# Side-chain changes in a minibinder against a CENP-V/GFA domain protein

The starting design is a helical minibinder of 80 residues: GKIGLTEKQARRLLQMPLQEAKDELAKHVRRQAGGEVAEQIAKLIQVMDADQLEELIVAAAARPYTPQELLDLAFFILDQ

Its target is a CENP-V/GFA domain-containing protein from Dikarya, possibly a single domain of it: MSYTGSCYCKEIQYELALNSPEEEARTSICYCENCKRWTGSAFGITIKVPRESFRITKGNTAKHVSANNNSRLFREFCGACGSGILEYGEQAMDKFRYITYGSIDQPDMFPPKGEFFCKYKESWMPEVPGMYLAPFQHRRSVAKLIVFS

Structure prediction before any mutation:
Amino acid sequence: MSYTGSCYCKEIQYELALNSPEEEARTSICYCENCKRWTGSAFGITIKVPRESFRITKGNTAKHVSANNNSRLFREFCGACGSGILEYGEQAMDKFRYITYGSIDQPDMFPPKGEFFCKYKESWMPEVPGMYLAPFQHRRSVAKLIVFS
Amino acid sequence: GKIGLTEKQARRLLQMPLQEAKDELAKHVRRQAGGEVAEQIAKLIQVMDADQLEELIVAAAARPYTPQELLDLAFFILDQ
């Protein structure tokens, strides 16, 4: 099966070749500061896919490279409209690409399966049904609220 | 097998200095899985900062992971 996506202005277009998205892809919600800053949102959502499944079919992305703990992170976006397209890290760039959830044309095929860095989740955010929370992480979130109230 | 941490193990690791926690977690991973995948996880642990290591520890305490699942998680954490 072939899935598709694009930036806001459509100058960047891509294709995902996946036989079984349920088994080959994994969508994750991330509340870390980097994800918030990059997206301009309260979280980021990316679809992890095998490197070989992803192909840009039109245009050329611009790239931002950052260093994080002796590892480089690559974020690719449309230079014309600013839309994020994908990201990947130096340690796994030969294996995976992380596609921005908002750029895909078939979002219903890629429901989230995990939540990460939840200690940075804003207190006004609703709970996501079915997400597993470690007791340790849950207690830290409650403790922060107790300290301020 | 699967790789996991009890809540007690996770709390102990989070109270250690960063490098000691990395060494202990890497040792734990090697004990529970062995092999090439466990060694890859151990190497990724060494390049994590405190925040990334905390996320890995918390995740491993939340449920058990196959070695491949934990490796994929470590890559994800490093890519944030």
């Amino acid at each position: 099966m072939s899935y598709t996506g694009s930036c806001y202005c459509k100058e960047i277009q891509y294709e995902l070749a996946l036989n079984s998205p349920e088994e080959e892809a994994r969508t994750s919600i991330c509340y870390c500061e980097n994800c918030k800053r990059w997206t301009g949102s309260a979280f980021g959502i990316t679809i992890k896919v095998p490197r070989e499944s992803f192909r840009i079919t039109k245009g050329n992305t611009a790239k931002h490279v950052s260093a994080n703990n002796n590892s480089r992170l690559f974020r690719e976006f449309c230079g014309a409209c600013g839309s994020g397209i994908l990201e990947y890290g130096e340690q796994a760039m030969d294996k995976f690409r992380y596609i921005t959830y908002g750029s895909i044309d078939q979002p219903d095929m890629f429901p989230p399966k995990g939540e990460f860095f939840c200690k940075y989740k804003e207190s006004w955010m609703p709970e996501v049904p079915g997400m597993y929370l470690a007791p340790f992480q849950h207690r830290r979130s409650v403790a922060k609220l107790i300290v301020f109230s | 097998g699967k790789i996991g941490l009890t809540e007690k193990q996770a709390r102990r690791l989070l109270q250690m200095p960063l490098q000691e926690a990395k060494d202990e977690l890497a040792k734990h991973v090697r004990r529970q899985a062995g092999g090439e995948v466990a060694e890859q996880i151990a190497k990724l642990i060494q390049v994590m900062d405190a925040d990334q290591l905390e996320e890995l520890i918390v995740a491993a305490a939340a449920r058990p992971y196959t070695p491949q699942e934990l490796l994929d998680l470590a890559f994800f954490i490093l890519d944030q």

All structures and effects on binding described here are computed predictions, not measurements.

The binder rests mainly on its fourth and fifth helices. In helix 4, Asp51 and Glu54 form salt bridges with the target's Lys119, and Glu55 lies against target Phe116 and Phe117. In helix 5, Asp72 pairs with target Lys48, while Phe76 meets target Ser28, Tyr98 and Phe116. Each round mutates the template, meaning the best design so far, and is compared with it.

## Round 1: glutamate 55 to aspartate

What happens when this acidic side chain in helix 4 is shortened?

Result: The mutation is computed to be unfavorable and is dropped. Glutamate lies against target Phe116 and Phe117 and hydrogen-bonds to the latter's backbone. The aspartate variant has no reliable modelled placement, so its contacts cannot explain the decline.

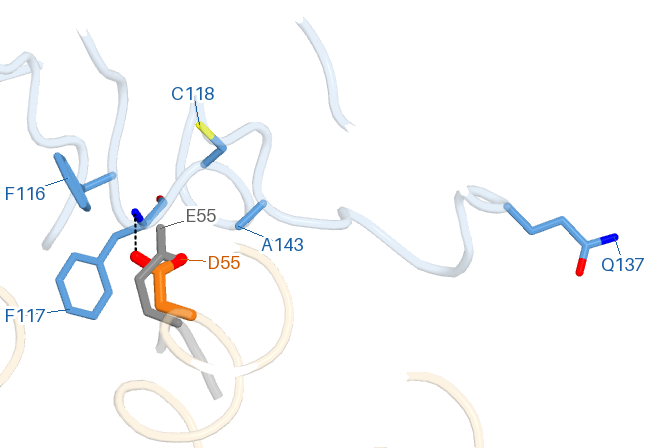
Glutamate 55 (gray) to aspartate (orange), with target Phe116, Phe117 and their neighbors in blue. These views use one predicted model apiece and draw its polar contacts as dashes; the text follows the consensus of the predictions, so the two can differ.

## Round 2: leucine 73 to phenylalanine

How does an aromatic ring fare here in helix 5?

Result: The variant scores above the template and replaces it. Both side chains touch target Phe116, but binder Ile77 now joins them, and binder Phe76 reaches target Cys30. The larger ring may help seat the helix against this nonpolar patch.

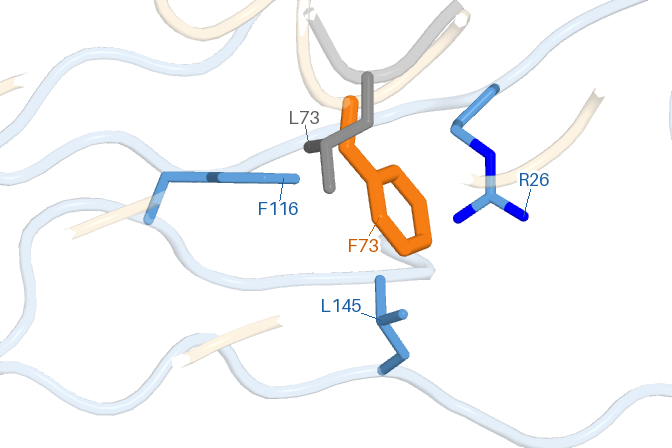
Leucine 73 to phenylalanine, beside target Arg26, Phe116 and Leu145.

## Round 3: aspartate 79 to serine

What does a hydroxyl in place of an acid do at the end of helix 5?

Result: It is computed to be strongly favorable and is carried forward. Serine keeps the hydrogen bond to the backbone of target Gly89 and stays against target Tyr98, though no longer hydrogen-bonded to it. It also meets target Tyr88, while binder Arg11 and Val47 gain contact with target Ile146 and Gln91, respectively. A small neutral group probably suits these aromatic surroundings because a charge is costly to withdraw from water.

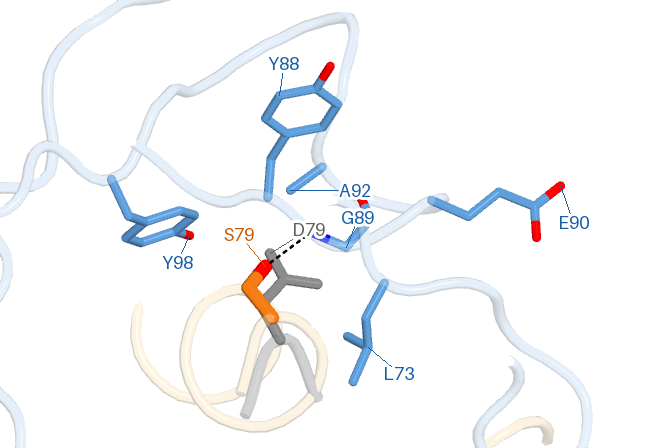
Aspartate 79 to serine, among target Tyr88, Gly89 and Tyr98.

## Round 4: leucine 14 to tyrosine

Does a larger side chain in helix 1 make a difference?

Result: The variant scores level with the template, which stays. Tyrosine rests on target Ile146 just as leucine does, while binder Arg11 loses contact with that residue. The extra bulk finds no new partner.

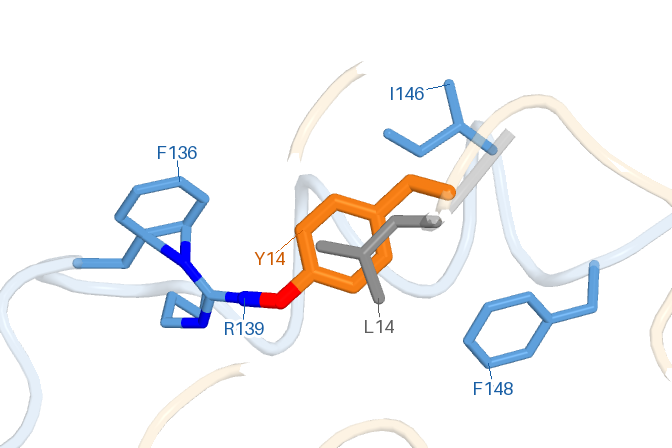
Leucine 14 to tyrosine near target Phe136 and Ile146, with the old binder overlaid on the new pose.

## Round 5: phenylalanine 75 to tyrosine

What comes of adding a hydroxyl to this ring in helix 5?

Result: The computed effect is neutral, and phenylalanine remains. Either ring lies against target Gln91, Ala92, Lys95 and Phe96, and the hydroxyl adds no hydrogen bond to the target. Binder Glu54 settles against target Lys119 without evident benefit.

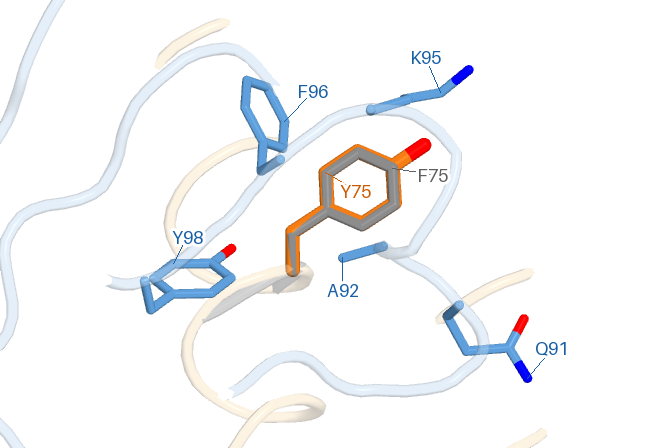
Phenylalanine 75 to tyrosine, with target Gln91, Ala92, Lys95 and Phe96.

## Round 6: glutamine 80 to tyrosine

How does the binder respond to a ring on its terminal residue?

Result: It scores below the template, so glutamine stays. Glutamine touches target Cys30 and Cys35, and its backbone hydrogen-bonds to target Asn34 and Arg75. Of these partners tyrosine keeps only Cys35, turning to target Leu73, Tyr98 and Glu87, with a hydrogen bond to the last. The binder shifts and its Arg11, Val47 and Ile77 lose contacts, suggesting that the ring fits only at a cost elsewhere.

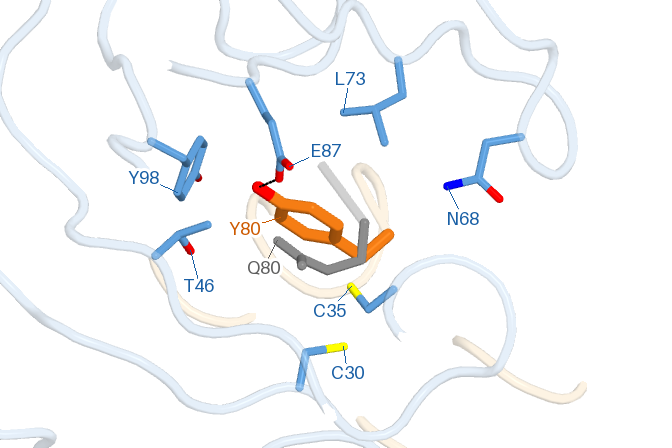
Glutamine 80 to tyrosine, amid target Cys35, Leu73, Glu87 and Tyr98.

## Round 7: glutamate 7 to alanine, aspartate 49 to lysine, phenylalanine 76 to glutamate

What follows when these charge changes are made together?

Result: The combination scores far below the template and is discarded. Position 7 only grazes target Ile146 either way, and loop residue 49 trades a hydrogen bond with target Asn69 for contact with target Asn68. In helix 5, Glu76 keeps target Phe116 but gives up the ring's contacts with target Ser28, Cys30 and Tyr98. It pairs with target Lys48, while binder Asp72 and Asp51 lose their salt bridges. Removing the ring is a plausible cause, but no mutation is tested alone.

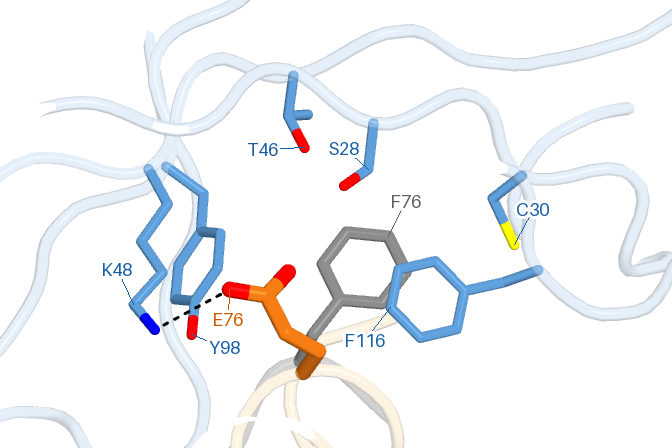
Phenylalanine 76 to glutamate, with target Ser28, Lys48, Tyr98 and Phe116.

## Round 8: phenylalanine 75 to leucine

Does it matter whether this position is aromatic or aliphatic?

Result: Leucine scores about the same and is not adopted. It holds target Gln91, Ala92 and Phe96 but releases target Lys95, which now hydrogen-bonds to binder Gln40. With phenylalanine, tyrosine and leucine all comparable, a sizable hydrophobic surface seems sufficient.

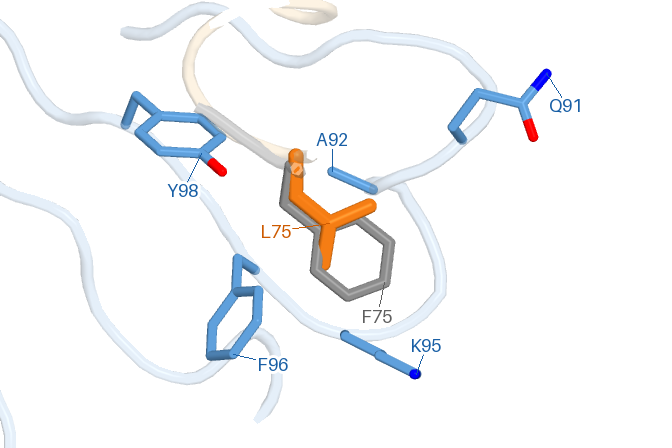
Phenylalanine 75 to leucine, facing target Gln91, Ala92 and Phe96.

## Round 9: glutamate 55 to threonine

How does a branched, uncharged residue compare at this site in helix 4?

Result: The mutation is computed to be neutral, leaving the template unchanged. Threonine stays against target Phe116 and Phe117 without glutamate's hydrogen bond. That bond therefore looks dispensable, and shortness alone is unlikely to explain the aspartate result.

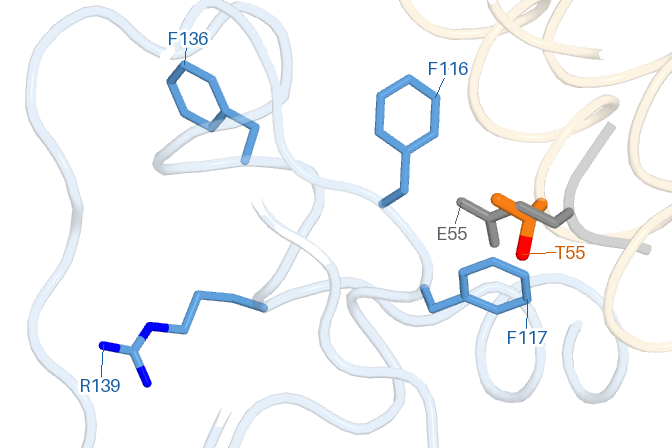
Glutamate 55 to threonine, next to target Phe116 and Phe117.

## Round 10: leucine 78 to glutamine

What does a polar amide do at this point in helix 5?

Result: It is computed to be strongly unfavorable, and leucine is retained. Leucine only brushes target Ser71, Leu73, Gly89 and Gln91. Glutamine hydrogen-bonds to Ser71 and presses on Gln91, but binder Ser79 loses target Tyr88, and binder Gln80 loses target Cys35 and Arg75 while gaining Phe117. The new bond may come at the expense of the binder's tail.

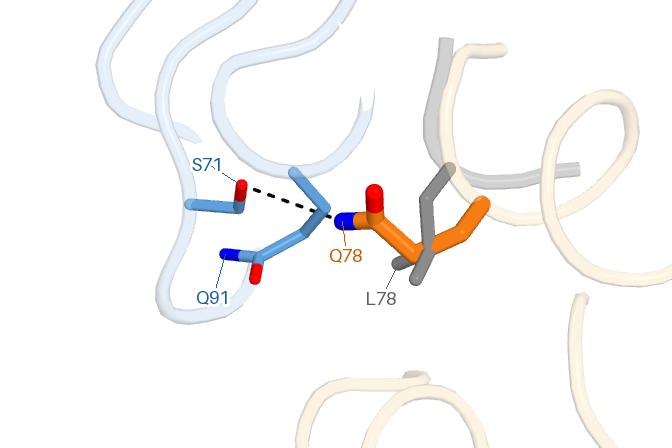
Leucine 78 to glutamine, near target Ser71 and Gln91.

## Round 11: leucine 78 to histidine

And what of a polar ring in the same place?

Result: This variant scores far below the template and is set aside. In place of leucine's light touch, histidine sits against target Gly89 and Gln91 and hydrogen-bonds to the backbone of target Glu90 and Gln91. Binder Gln80 again loses target Cys35. For both polar replacements, the new bonds may fail to repay the cost of shedding water and disturbing the tail.

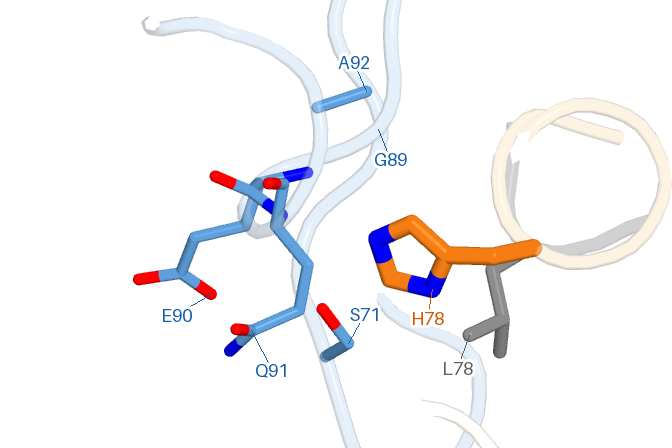
Leucine 78 to histidine, alongside target Gly89, Glu90 and Gln91.

## Round 12: glutamine 52 to glutamate, glutamate 54 to aspartate, alanine 59 to isoleucine

How do these mutations in helix 4 fare as a set?

Result: Together they score above the template, and all are carried forward. Position 52 remains at the fringe near target Phe117, and the shorter Asp54 gives up the salt bridge with target Lys119. Whereas Ala59 skims target Phe136, Ile59 rests on target Phe116, and binder Phe73 gains contact with target Arg26. Extra nonpolar packing could explain the gain, though the credit cannot be assigned to any one mutation.

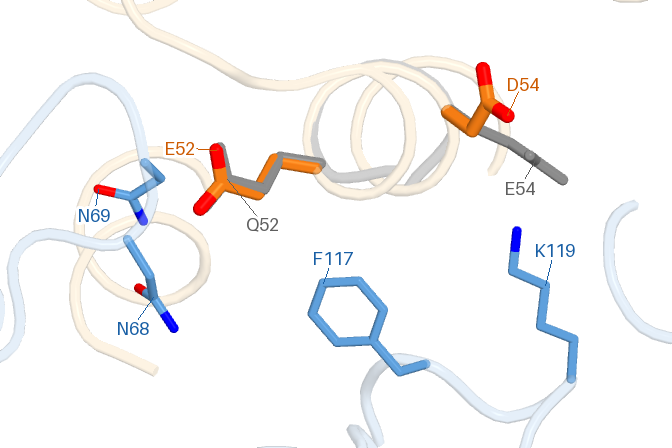
Glutamate 54 to aspartate and glutamine 52 to glutamate, with target Asn68, Asn69, Phe117 and Lys119.

## Round 13: phenylalanine 73 to aspartate

What if an acid takes the place of this ring?

Result: The change is computed to be unfavorable, so the ring stays. Phenylalanine lies against target Arg26 and Phe116. Aspartate still touches Phe116 and forms a salt bridge with Arg26, but binder Ile59 loses Phe116, and binder Arg63 comes near the like charge of Arg26. Since phenylalanine also outranks leucine, broad nonpolar coverage appears to matter more here than charge pairing.

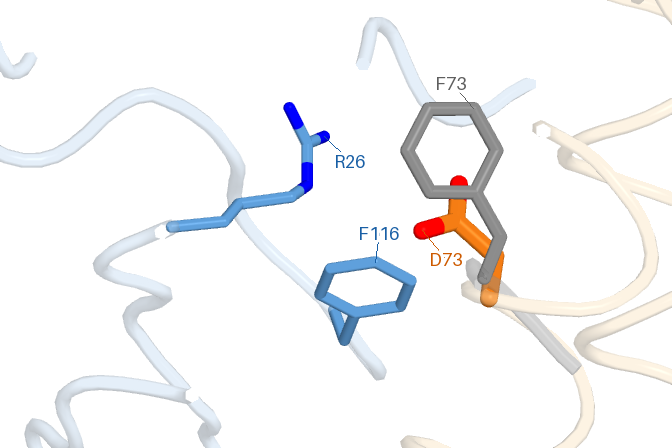
Phenylalanine 73 to aspartate, beside target Arg26 and Phe116.

## Round 14: alanine 10 to leucine

What is the effect of more hydrophobic bulk in helix 1?

Result: The variant scores on a par with the template and is not kept. Alanine has no lasting contact with the target, and leucine only just reaches target Ile146, so the site seems peripheral. A new hydrogen bond from the backbone of binder Phe75 to target Tyr98 brings no clear advantage.

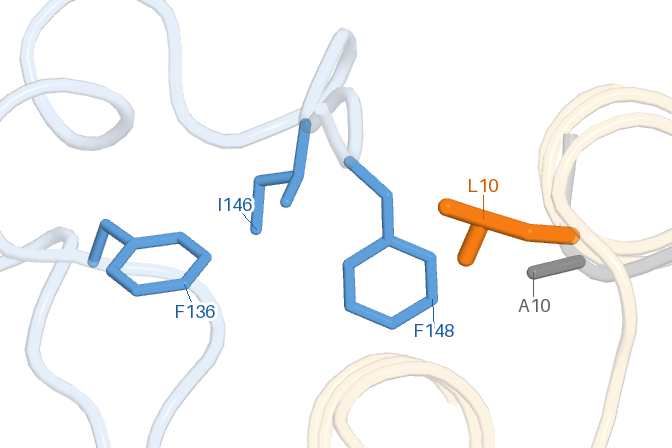
Alanine 10 to leucine, near target Phe136, Ile146 and Phe148.

## Round 15: glutamate 55 to leucine, tyrosine 65 to leucine, glutamine 80 to histidine

What happens when helix 4, the following loop and the tail change at once?

Result: The set is computed to be strongly unfavorable and is dropped. Leu55 keeps target Phe116 and Phe117 and adds Ala143, but lacks the hydrogen bond. Position 65 loses its faint contact with target Tyr132. His80 gives up target Cys30 and Arg75 while gaining Tyr98 and a hydrogen bond to Thr46. The binder shifts, as it does with tyrosine at position 80, which hints at trouble with a terminal ring, although the other mutations may contribute.

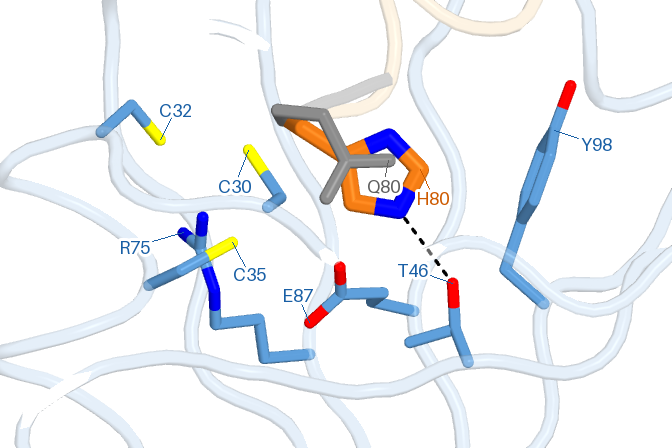
Glutamine 80 to histidine, among target Cys35, Thr46, Glu87 and Tyr98.

## Round 16: glutamine 80 to isoleucine

How does a branched hydrocarbon behave at the terminus?

Result: No appreciable change is computed, and glutamine stays. Isoleucine preserves the contacts with target Cys30 and Cys35 and the backbone hydrogen bond to target Asn34. Added contact with target Cys32 and Phe117 may offset the lost bonds to target Arg75 and Glu87.

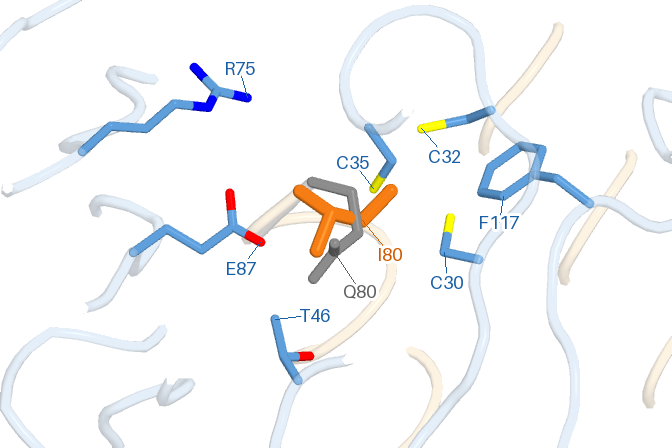
Glutamine 80 to isoleucine, with target Cys30, Cys32, Cys35 and Phe117.

## Which design ranks highest?

The template from round 12 is the best overall: GKIGLTEKQARRLLQMPLQEAKDELAKHVRRQAGGEVAEQIAKLIQVMDADELDELIVIAAARPYTPQELLDFAFFILSQ

It carries leucine 73 to phenylalanine, aspartate 79 to serine, glutamine 52 to glutamate, glutamate 54 to aspartate and alanine 59 to isoleucine. It scores far above the start, and its interface is predicted with confidence.

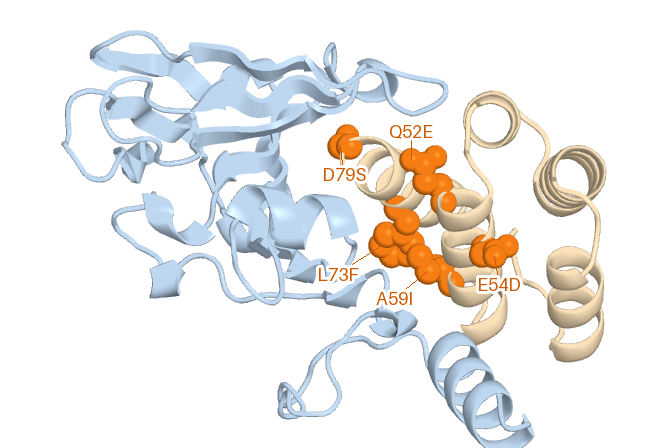
The final complex, with the target pale blue, the binder pale orange and side chains that differ from the start as orange spheres.

## What does this target want from a binder?

The predictions favor nonpolar coverage of target Phe116, supplied by binder Ile59, Phe73, Phe76 and Ile77. Salt bridges flank this patch, from binder Asp51 to target Lys119 and from binder Asp72 to target Lys48.

On the binder's fifth helix, they favor phenylalanine at 73, leucine at 78 and a small, neutral serine at 79, and probably a ring at 76. Position 75 accepts aromatic or aliphatic bulk. Elsewhere, position 55 takes glutamate or threonine, and position 80 glutamine or isoleucine, while enlarging positions 10 or 14 achieves little.

The predictions argue against aspartate at 55, 73 or 79, polar replacements at 78 and tyrosine at 80. Glutamate at 76 and histidine at 80 are suspect, though seen only in combinations. A new hydrogen bond or salt bridge does not ensure better predicted binding here, especially when neighboring contacts are lost along the way.